User: The target is the ricin B-type lectin domain of human polypeptide N-acetylgalactosaminyltransferase 10. Where does my nanobody sit on it?

Target: AAWGEIRNVGTGLCADTKHGALGSPLRLEGCVRGRGEAAWNNMQVFTFTWREDIRPGDPQHTKKFCFDAISHTSPVTLYDCHSMKGNQLWKYRKDKTLYHPVSGSCMDCSESDHRIFMNTCNPSSLTQQWLFE

Starting nanobody: EVQLVESGGGLVQPGGSLTLSCAASGFTFSEWPMAWYRQAPGKKRELVAGVSTAGFAEYMDSVKGRFTISRDNAKNSVYLQMNSLRAEDTAVYYCAAEYYTPRGGLIEYWGQGTLVTVSS

The two are predicted to dock like this:
Amino acid sequence: AAWGEIRNVGTGLCADTKHGALGSPLRLEGCVRGRGEAAWNNMQVFTFTWREDIRPGDPQHTKKFCFDAISHTSPVTLYDCHSMKGNQLWKYRKDKTLYHPVSGSCMDCSESDHRIFMNTCNPSSLTQQWLFE
Amino acid sequence: EVQLVESGGGLVQPGGSLTLSCAASGFTFSEWPMAWYRQAPGKKRELVAGVSTAGFAEYMDSVKGRFTISRDNAKNSVYLQMNSLRAEDTAVYYCAAEYYTPRGGLIEYWGQGTLVTVSS
């Protein structure tokens, strides 16, 4: 199934909601699977739905929030699903990129400041490679 | 012209198995999530299973462990393997292609359906 943690190949870190409200950015944090089950389940579990949006939670308990990006360099944030801005469609490609067709960009991250953001796609960049496990 | 053509329905005894197939044409199949829905007489149409373009599948609770959705992009086809069938699985089964546009709109195509009857 397409749910679990979203782990970055280049950094070994995980996408994390940080208990953020709607509109809050996703953060890059140490993976807590196997070390803090409640924290993992609450902040680092996501489902990539068959309709190709990404939601916090396991398939039975997804929240009504979706990963959202508004431009080719914006942060990735959580918004109500089915936003009229149309920024919630993601393609998980064979090169392990999370591609965002409306912006033409890929999900990237920076370990030094814990940011997850959109950037020009570079499949050779390890920070643009994600494992959905 | 978009077409989704279901096949494989029929009469089967409880505990039996069927494989439904849906052949797609008229759109770029590999770029669209696909699903099976069903509708029993007097009931609302319900999602049975869906599969993303990357092959990630989801199932309604009552069919988990018994049904398997799969897709073959080379053949422009989606399948539903139905095992351990029960009387409550009796319904018309519909193949659907669903795509949420970047603007949040839903584009969907539907087949005409194939009848599955599970009866002693």
């Amino acid at each position: 199934a397409a749910w679990g943690e979203i782990r970055n190949v280049g950094t070994g870190l995980c996408a994390d909601t940080k208990h953020g409200a709607l509109g809050s950015p996703l953060r890059l944090e140490g993976c807590v699977r196997g070390r803090g089950e409640a924290a993992w389940n609450n902040m680092q579990v996501f489902t990539f739905t068959w309709r190709e949006d990404i939601r916090p939670g396991d398939p039975q308990h997804t929240k009504k929030f979706c990963f959202d990006a508004i431009s080719h360099t914006s942060p990735v944030t959580l918004y109500d699903c089915h936003s009229m801005k149309g920024n919630q469609l993601w393609k998980y490609r064979k090169d392990k990129t999370l591609y965002h067709p409306v912006s033409g960009s890929c999900m990237d991250c920076s370990e030094s400041d814990h940011r997850i953001f959109m950037n020009t796609c570079n499949p050779s960049s390890l920070t643009q490679q994600w494992l959905f496990e | 012209e978009v077409q989704l053509v279901e096949s494989g329905g029929g009469l089967v005894q409880p505990g039996g198995s069927l494989t439904l197939s849906c052949a797609a044409s008229g759109f770029t199949f590999s770029e669209w999530p696909m699903a099976w829905y069903r509708q029993a007489p007097g009931k609302k149409r319900e999602l049975v299973a869906g599969v993303s373009t990357a092959g990630f599948a989801e199932y309604m609770d009552s069919v988990k462990g018994r049904f398997t959705i799969s897709r073959d992009n080379a053949k422009n086809s989606v399948y539903l393997q139905m095992n351990s069938l029960r009387a409550e699985d009796t319904a018309v089964y519909y193949c659907a292609a669903e795509y949420y546009t970047p603007r949040g709109g839903l584009i969907e195509y539907w087949g005409q359906g194939t009848l599955v009857t599970v009866s002693s």

Model: It covers strands and loops around target Trp50, Arg51 and Glu52. All structures and binding outcomes here are computed, not measured. Numbering is sequential along each chain, without an antibody scheme, and the baseline means the best design so far.

User: In the binder's CDR3, Tyr100 rests on target Arg51 and Thr101 grazes target Gly86. If I introduce p.Tyr100Leu + p.Thr101His, does binding go down?

Model: Yes, predicted binding drops. No reliable pose emerges to explain why.

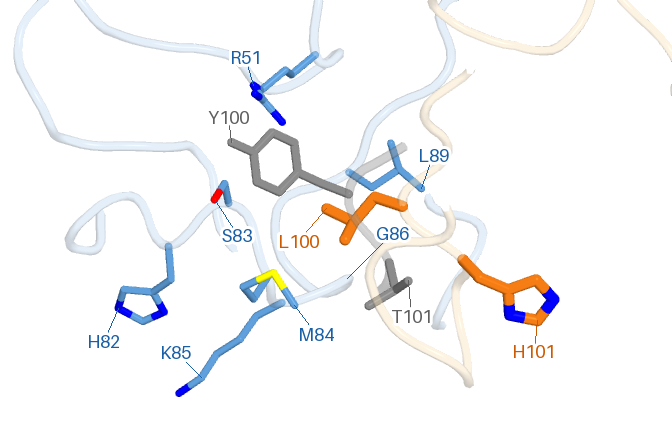
The p.Tyr100Leu + p.Thr101His substitutions near target Arg51 and Gly86, with old side chains gray, new ones orange and target residues blue. The close-ups each come from a single predicted structure, whose polar contacts are dashed; a bond that most other predictions lack is treated as absent in the text.

User: Binder Glu31 grazes target Lys91, Thr53 hydrogen-bonds to target Glu52, Glu58 contacts target Thr49 and Trp50, and Glu98 salt-bridges target Arg51. Is binding lower or higher after p.Glu31Gln + p.Thr53Asn + p.Glu58Met + p.Glu98Met?

Model: Lower, by prediction, with an uncertain pose. Removing acids near target Arg51 may contribute.

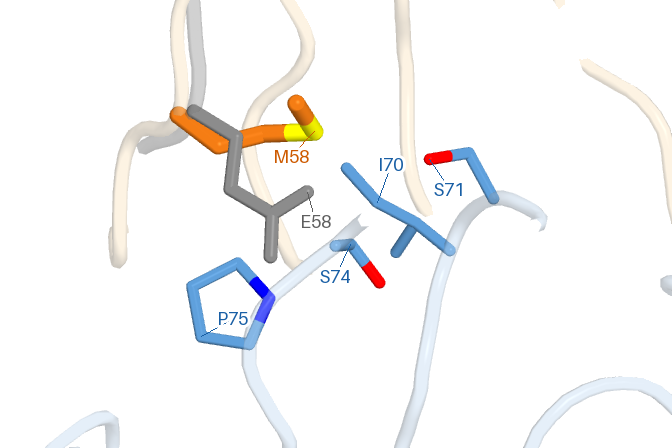
Substitution p.Glu58Met near target Ile70 and Pro75, with the old binder overlaid on the new pose.

User: Binder Met34 skims target Trp50, while Leu106 lacks a stable partner. Does p.Met34Leu + p.Leu106Ala bind less or more avidly than the baseline?

Model: About equally in the model, so the baseline stays. Ala106 gains packing and a backbone hydrogen bond with target Ser83, without evident benefit.

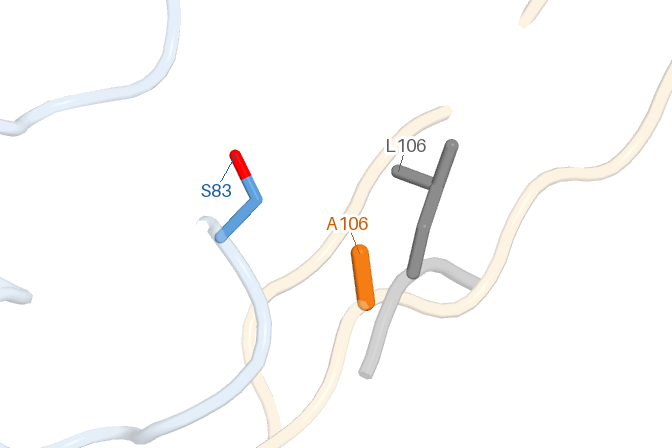
Substitution p.Leu106Ala beside target Ser83.

User: Binder Pro33 lies against target Trp50 and Glu52; binder Trp32, Gly105 and Leu106 make no lasting contact. Does p.Trp32Phe + p.Pro33Leu + p.Gly105Glu + p.Leu106Tyr reduce binding?

Model: No, predicted binding holds steady, though the pose is too doubtful to interpret. The baseline stays.

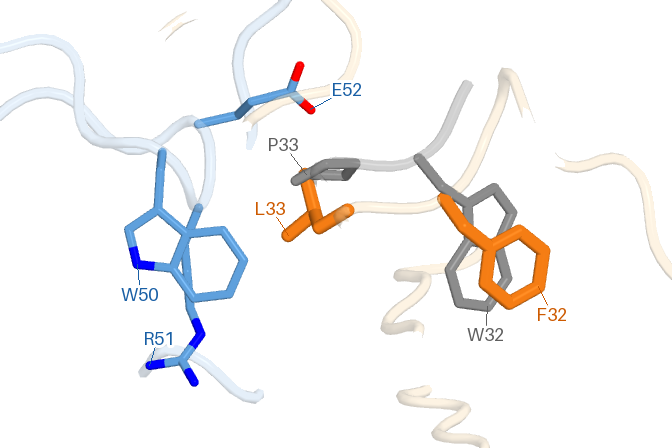
Substitutions p.Trp32Phe + p.Pro33Leu near target Trp50, Arg51 and Glu52.

User: Binder Thr53 both hydrogen-bonds to and presses on target Glu52, Arg103 brushes target Lys85, and binder Gly105 and Glu108 lack stable partners. Is binding lower or higher after p.Thr53Ser + p.Arg103Met + p.Gly105Asp + p.Glu108Arg?

Model: Higher, by prediction, making this the baseline. Ser53 keeps the hydrogen bonds, but Tyr100 leaves target Arg51, and Arg108 brings a like charge near that arginine. These contacts do not explain the gain.

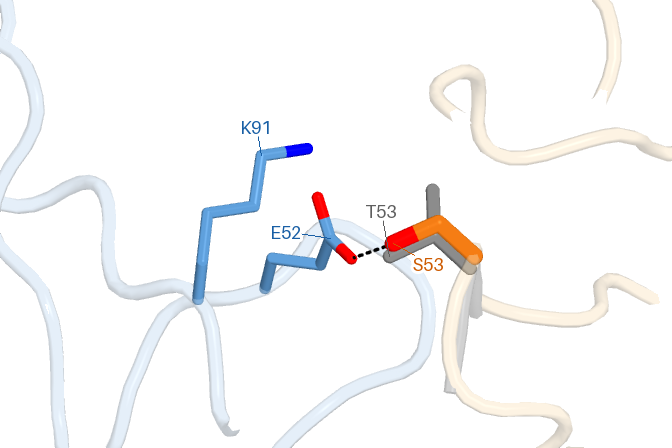
Substitution p.Thr53Ser near target Glu52 and Lys91.

User: Binder Glu58 contacts target Thr49 and Trp50, hydrogen-bonding to the latter's backbone; Pro102 grazes target Val102. Does p.Glu58Asp + p.Pro102Asn bind less or more avidly?

Model: About equally, as modelled, and it is not kept. The shorter Asp58 retains the packing and bond with target Trp50, which may suffice.

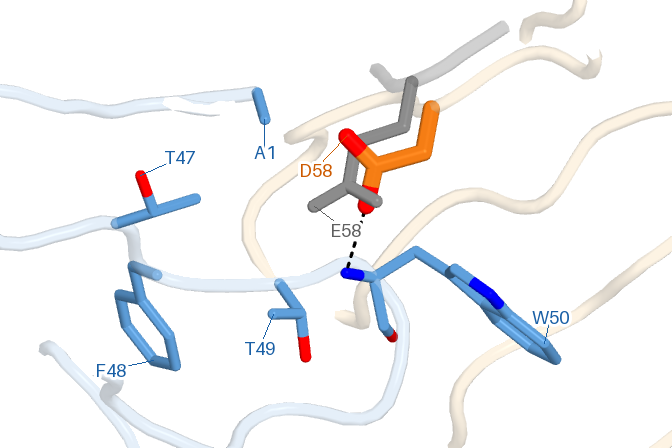
Substitution p.Glu58Asp near target Thr49 and Trp50.

User: Binder Tyr99 and Leu106 make no lasting target contact. If I introduce p.Tyr99Gly + p.Leu106Ala, does binding go down?

Model: No, predicted binding rises, and this becomes the baseline. Ala106 meets target Ser83, and Pro33 reaches target Arg51. Since Ala106 brings no gain in the earlier mutant, it may need this context, perhaps glycine's flexibility.

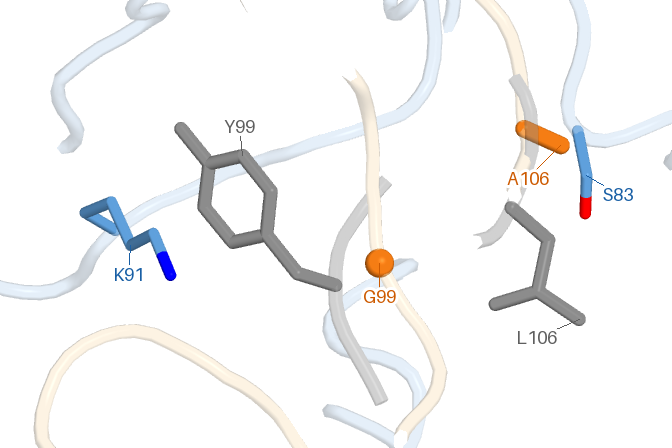
Substitutions p.Tyr99Gly + p.Leu106Ala with target Ser83 and Lys91.

User: In CDR2, Val51 skims target Trp50, and Ser52 sits against target Trp50 and Glu52. Is binding lower or higher after p.Val51Trp + p.Ser52Trp?

Model: Far lower, by prediction, with no dependable pose. The large indole rings probably crowd the interface.

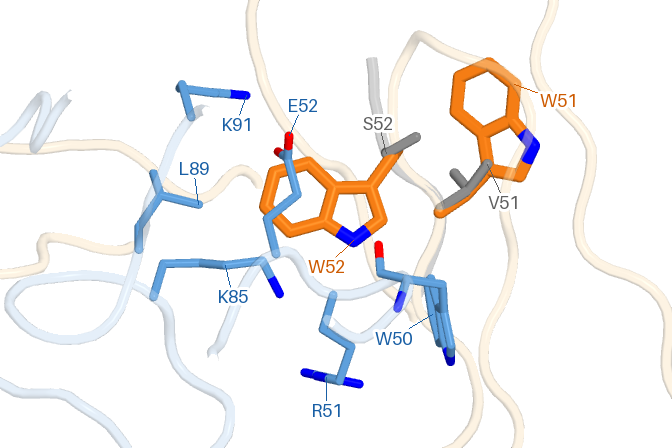
Substitutions p.Val51Trp + p.Ser52Trp near target Trp50 and Glu52, with the old binder overlaid on the new pose.

User: Binder Gly50 and Val51 brush target Trp50, Glu58 bonds to its backbone, and Tyr100 now covers target Ser83, Gly86 and Leu89. Does p.Gly50Trp + p.Val51Met + p.Glu58Leu + p.Tyr100Asn bind less or more avidly?

Model: Far less avidly in the model, without a trustworthy pose. Crowding and loss of the hydrogen-bonding acid are both plausible causes.

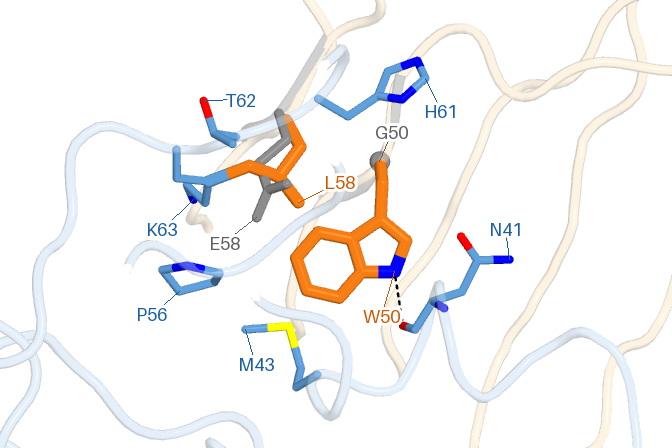
Substitutions p.Gly50Trp + p.Glu58Leu near target Met43 and His61, with the old binder overlaid on the new pose.

User: Binder Pro33 contacts target Trp50, Arg51 and Glu52; Ser53 bonds to target Glu52 and Lys91; Gly99 lacks a partner; Ala106 touches target Ser83. Does p.Pro33Val + p.Ser53Thr + p.Gly99Tyr + p.Ala106Leu reduce binding?

Model: Yes, predicted binding drops. Val33 misses target Arg51, Leu106 leaves target Ser83, and binder Glu31 and Glu58 lose hydrogen bonds. Undoing the previous improvement probably contributes.

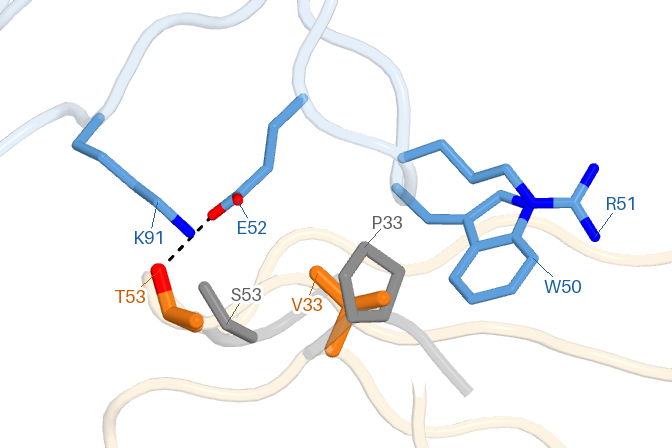
Substitutions p.Pro33Val + p.Ser53Thr near target Trp50, Arg51 and Glu52.

User: Binder Ser53 bonds to target Glu52 and Lys91, and Tyr100 covers target Ser83, Gly86 and Leu89. Is binding lower or higher after p.Ser53His + p.Tyr100Ile?

Model: Lower, as computed. His53 holds target Glu52 but not Lys91. Ile100 contacts target Lys85 and Leu89, while binder Gly104 loses its backbone bond to that lysine, suggesting a less well seated CDR3.

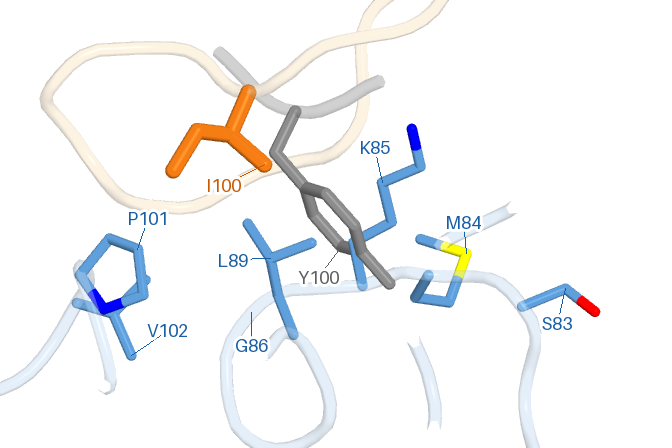
Substitution p.Tyr100Ile near target Lys85 and Leu89.

User: With Glu58 against target Thr49 and Trp50, and Tyr100 on the target's Ser83 loop, does p.Glu58Val + p.Tyr100Gln bind less or more avidly?

Model: Far less avidly, by prediction, and the pose is unreliable. Valine's side chain cannot replace the acid's hydrogen bond, though either substitution could be responsible.

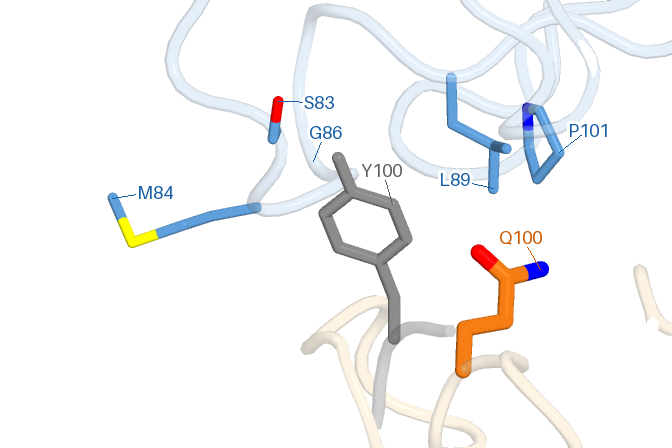
Substitution p.Tyr100Gln near target Ser83, Gly86 and Leu89.

User: Binder Ser52 meets target Trp50 and Glu52, and Glu58 meets target Thr49 and Trp50. If I introduce p.Ser52Gly + p.Glu58Asp, does binding go down?

Model: No, predicted binding holds steady, and the baseline stays. Gly52 makes only glancing contact, but Asp58 again bonds to the target Trp50 backbone. Smaller residues seem tolerable here.

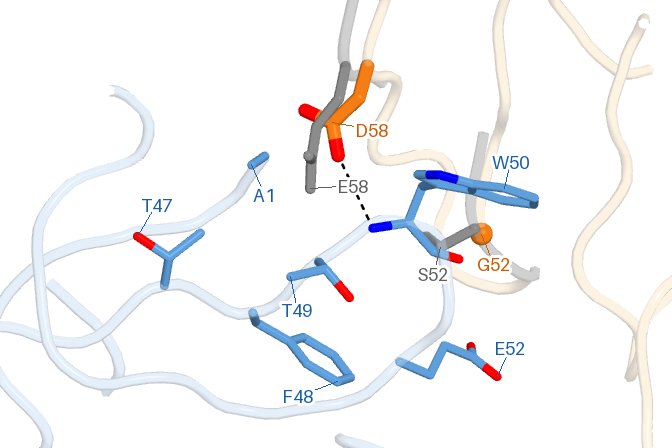
Substitutions p.Ser52Gly + p.Glu58Asp near target Trp50 and Glu52.

User: Binder Gly50 skims target Trp50, and Phe56 leans on target Ala2 and Phe48. Is binding lower or higher after p.Gly50Ile + p.Phe56Met?

Model: Far lower in the model, with no convincing pose. Branched isoleucine may not fit beside target Trp50, although losing the phenyl ring could also matter.

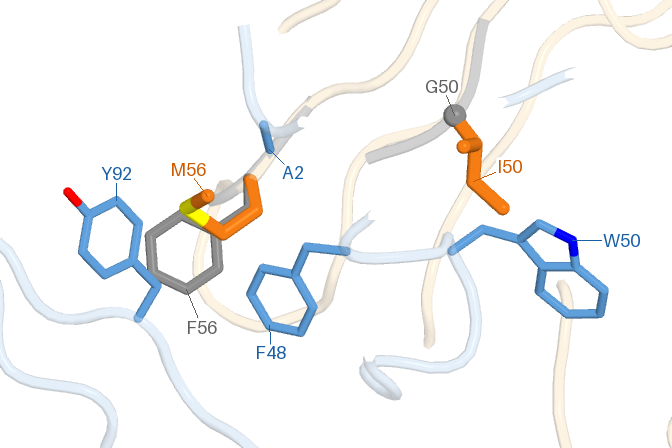
Substitutions p.Gly50Ile + p.Phe56Met near target Phe48 and Trp50, with the old binder overlaid on the new pose.

User: Binder Ala54 grazes target Glu52, while binder Phe56, Glu58 and Tyr100 sit as before. Does p.Ala54Tyr + p.Phe56Val + p.Glu58Phe + p.Tyr100Met bind less or more avidly?

Model: Less avidly, by prediction. Tyr54 gains contacts including target Phe48 and Tyr92, and Met100 reaches target Val102. Losing the hydrogen bonds from Glu58 to target Trp50 and from Gly104 to target Lys85 may outweigh that packing.

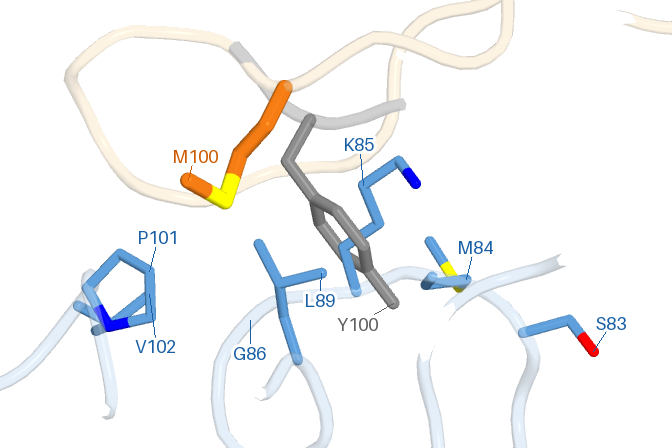
Substitution p.Tyr100Met near target Lys85, Leu89 and Val102.

User: Binder Gly50 and Val51 only brush target Trp50. Does p.Gly50Met + p.Val51Phe reduce binding?

Model: Yes, predicted binding falls sharply, leaving no reliable pose. Every mutant enlarging either position does likewise, suggesting little spare room.

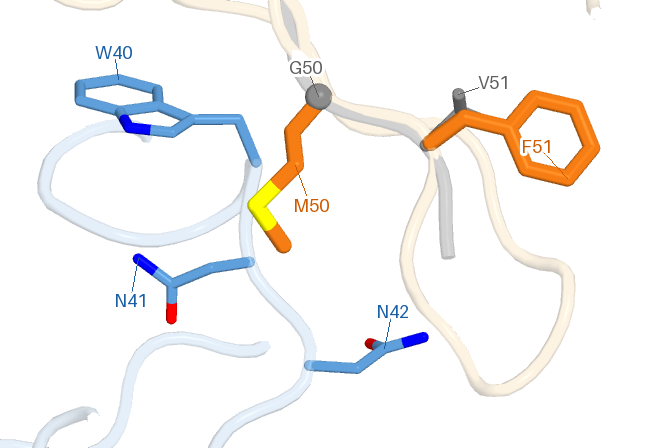
Substitutions p.Gly50Met + p.Val51Phe near target Trp40 and Asn41, with the old binder overlaid on the new pose.

User: Binder Gly104 makes backbone bonds with target Lys85 and Gly86, Ser52 meets target Trp50 and Glu52, and Tyr100 and Ala106 share target Ser83. Is binding lower or higher after p.Ser52Thr + p.Tyr100Gln + p.Gly104Lys + p.Ala106Tyr?

Model: Neither; the prediction is essentially unchanged, so the baseline stays. Tyr106 bonds to target Arg51 and Ser83, perhaps offsetting the contacts lost at Lys104. Gln100 is tolerated here, which hints that Val58 drives the earlier drop with p.Glu58Val + p.Tyr100Gln.

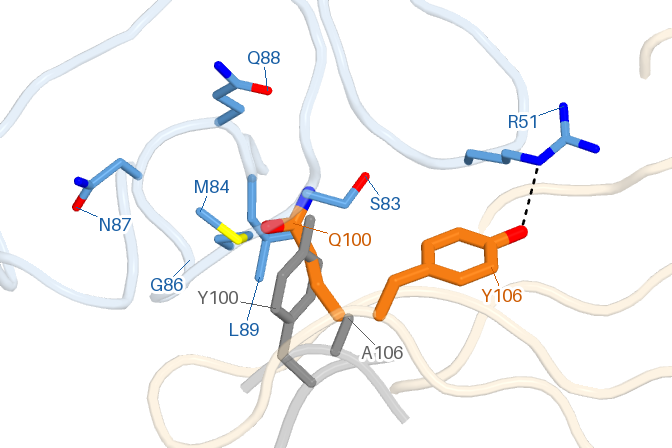
Substitutions p.Tyr100Gln + p.Ala106Tyr near target Arg51, Ser83 and Leu89.

User: Through their backbones, binder Glu31 bonds to target Lys91, and Gly104 to target Lys85 and Gly86. Does p.Glu31Asp + p.Gly104Tyr bind less or more avidly?

Model: More avidly, by prediction, making it the baseline. Asp31 keeps its bond. Tyr104 retains the one to target Lys85, spreads across target Lys85, Gly86, Pro101 and Val102, and hydrogen-bonds to that proline's backbone. A ring bridging these loops plausibly helps, though neither substitution is tested alone.

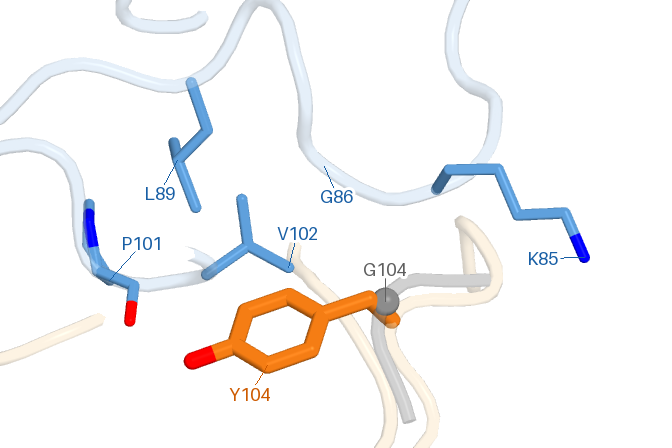
Substitution p.Gly104Tyr near target Lys85, Gly86, Pro101 and Val102.

User: Which design is best overall?

Model: This baseline, carrying p.Glu31Asp + p.Thr53Ser + p.Tyr99Gly + p.Arg103Met + p.Gly104Tyr + p.Gly105Asp + p.Leu106Ala + p.Glu108Arg. It is predicted to bind far better than the start, with moderate confidence in its interface.

Sequence: EVQLVESGGGLVQPGGSLTLSCAASGFTFSDWPMAWYRQAPGKKRELVAGVSSAGFAEYMDSVKGRFTISRDNAKNSVYLQMNSLRAEDTAVYYCAAEGYTPMYDAIRYWGQGTLVTVSS

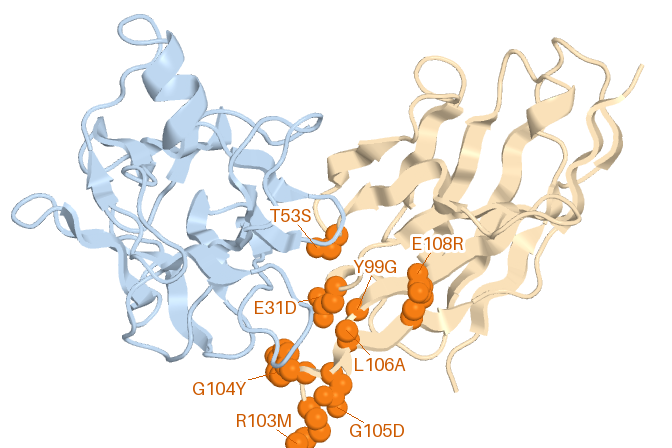
The final complex, with the target pale blue, the binder pale orange and side chains differing from the start as orange spheres.

User: What does this target want from a binder?

Model: The predictions favor surrounding target Trp50 with binder Pro33, Ala35, Leu47, a small residue at 52 and an acid at 58. Binder Tyr37 and Glu98 give target Arg51 a hydrogen bond and an opposite charge, while a small hydroxyl side chain at 53 suits target Glu52.

In CDR3, they favor Gly99 paired with Ala106, Tyr100 against the target's Ser83 loop, and Tyr104 reaching target Pro101. They disfavor added bulk at binder positions 50 and 51, tryptophan at 52, and hydrophobic replacements for Glu58 or Tyr100. Because every mutant combines substitutions, these preferences for individual positions remain inferences.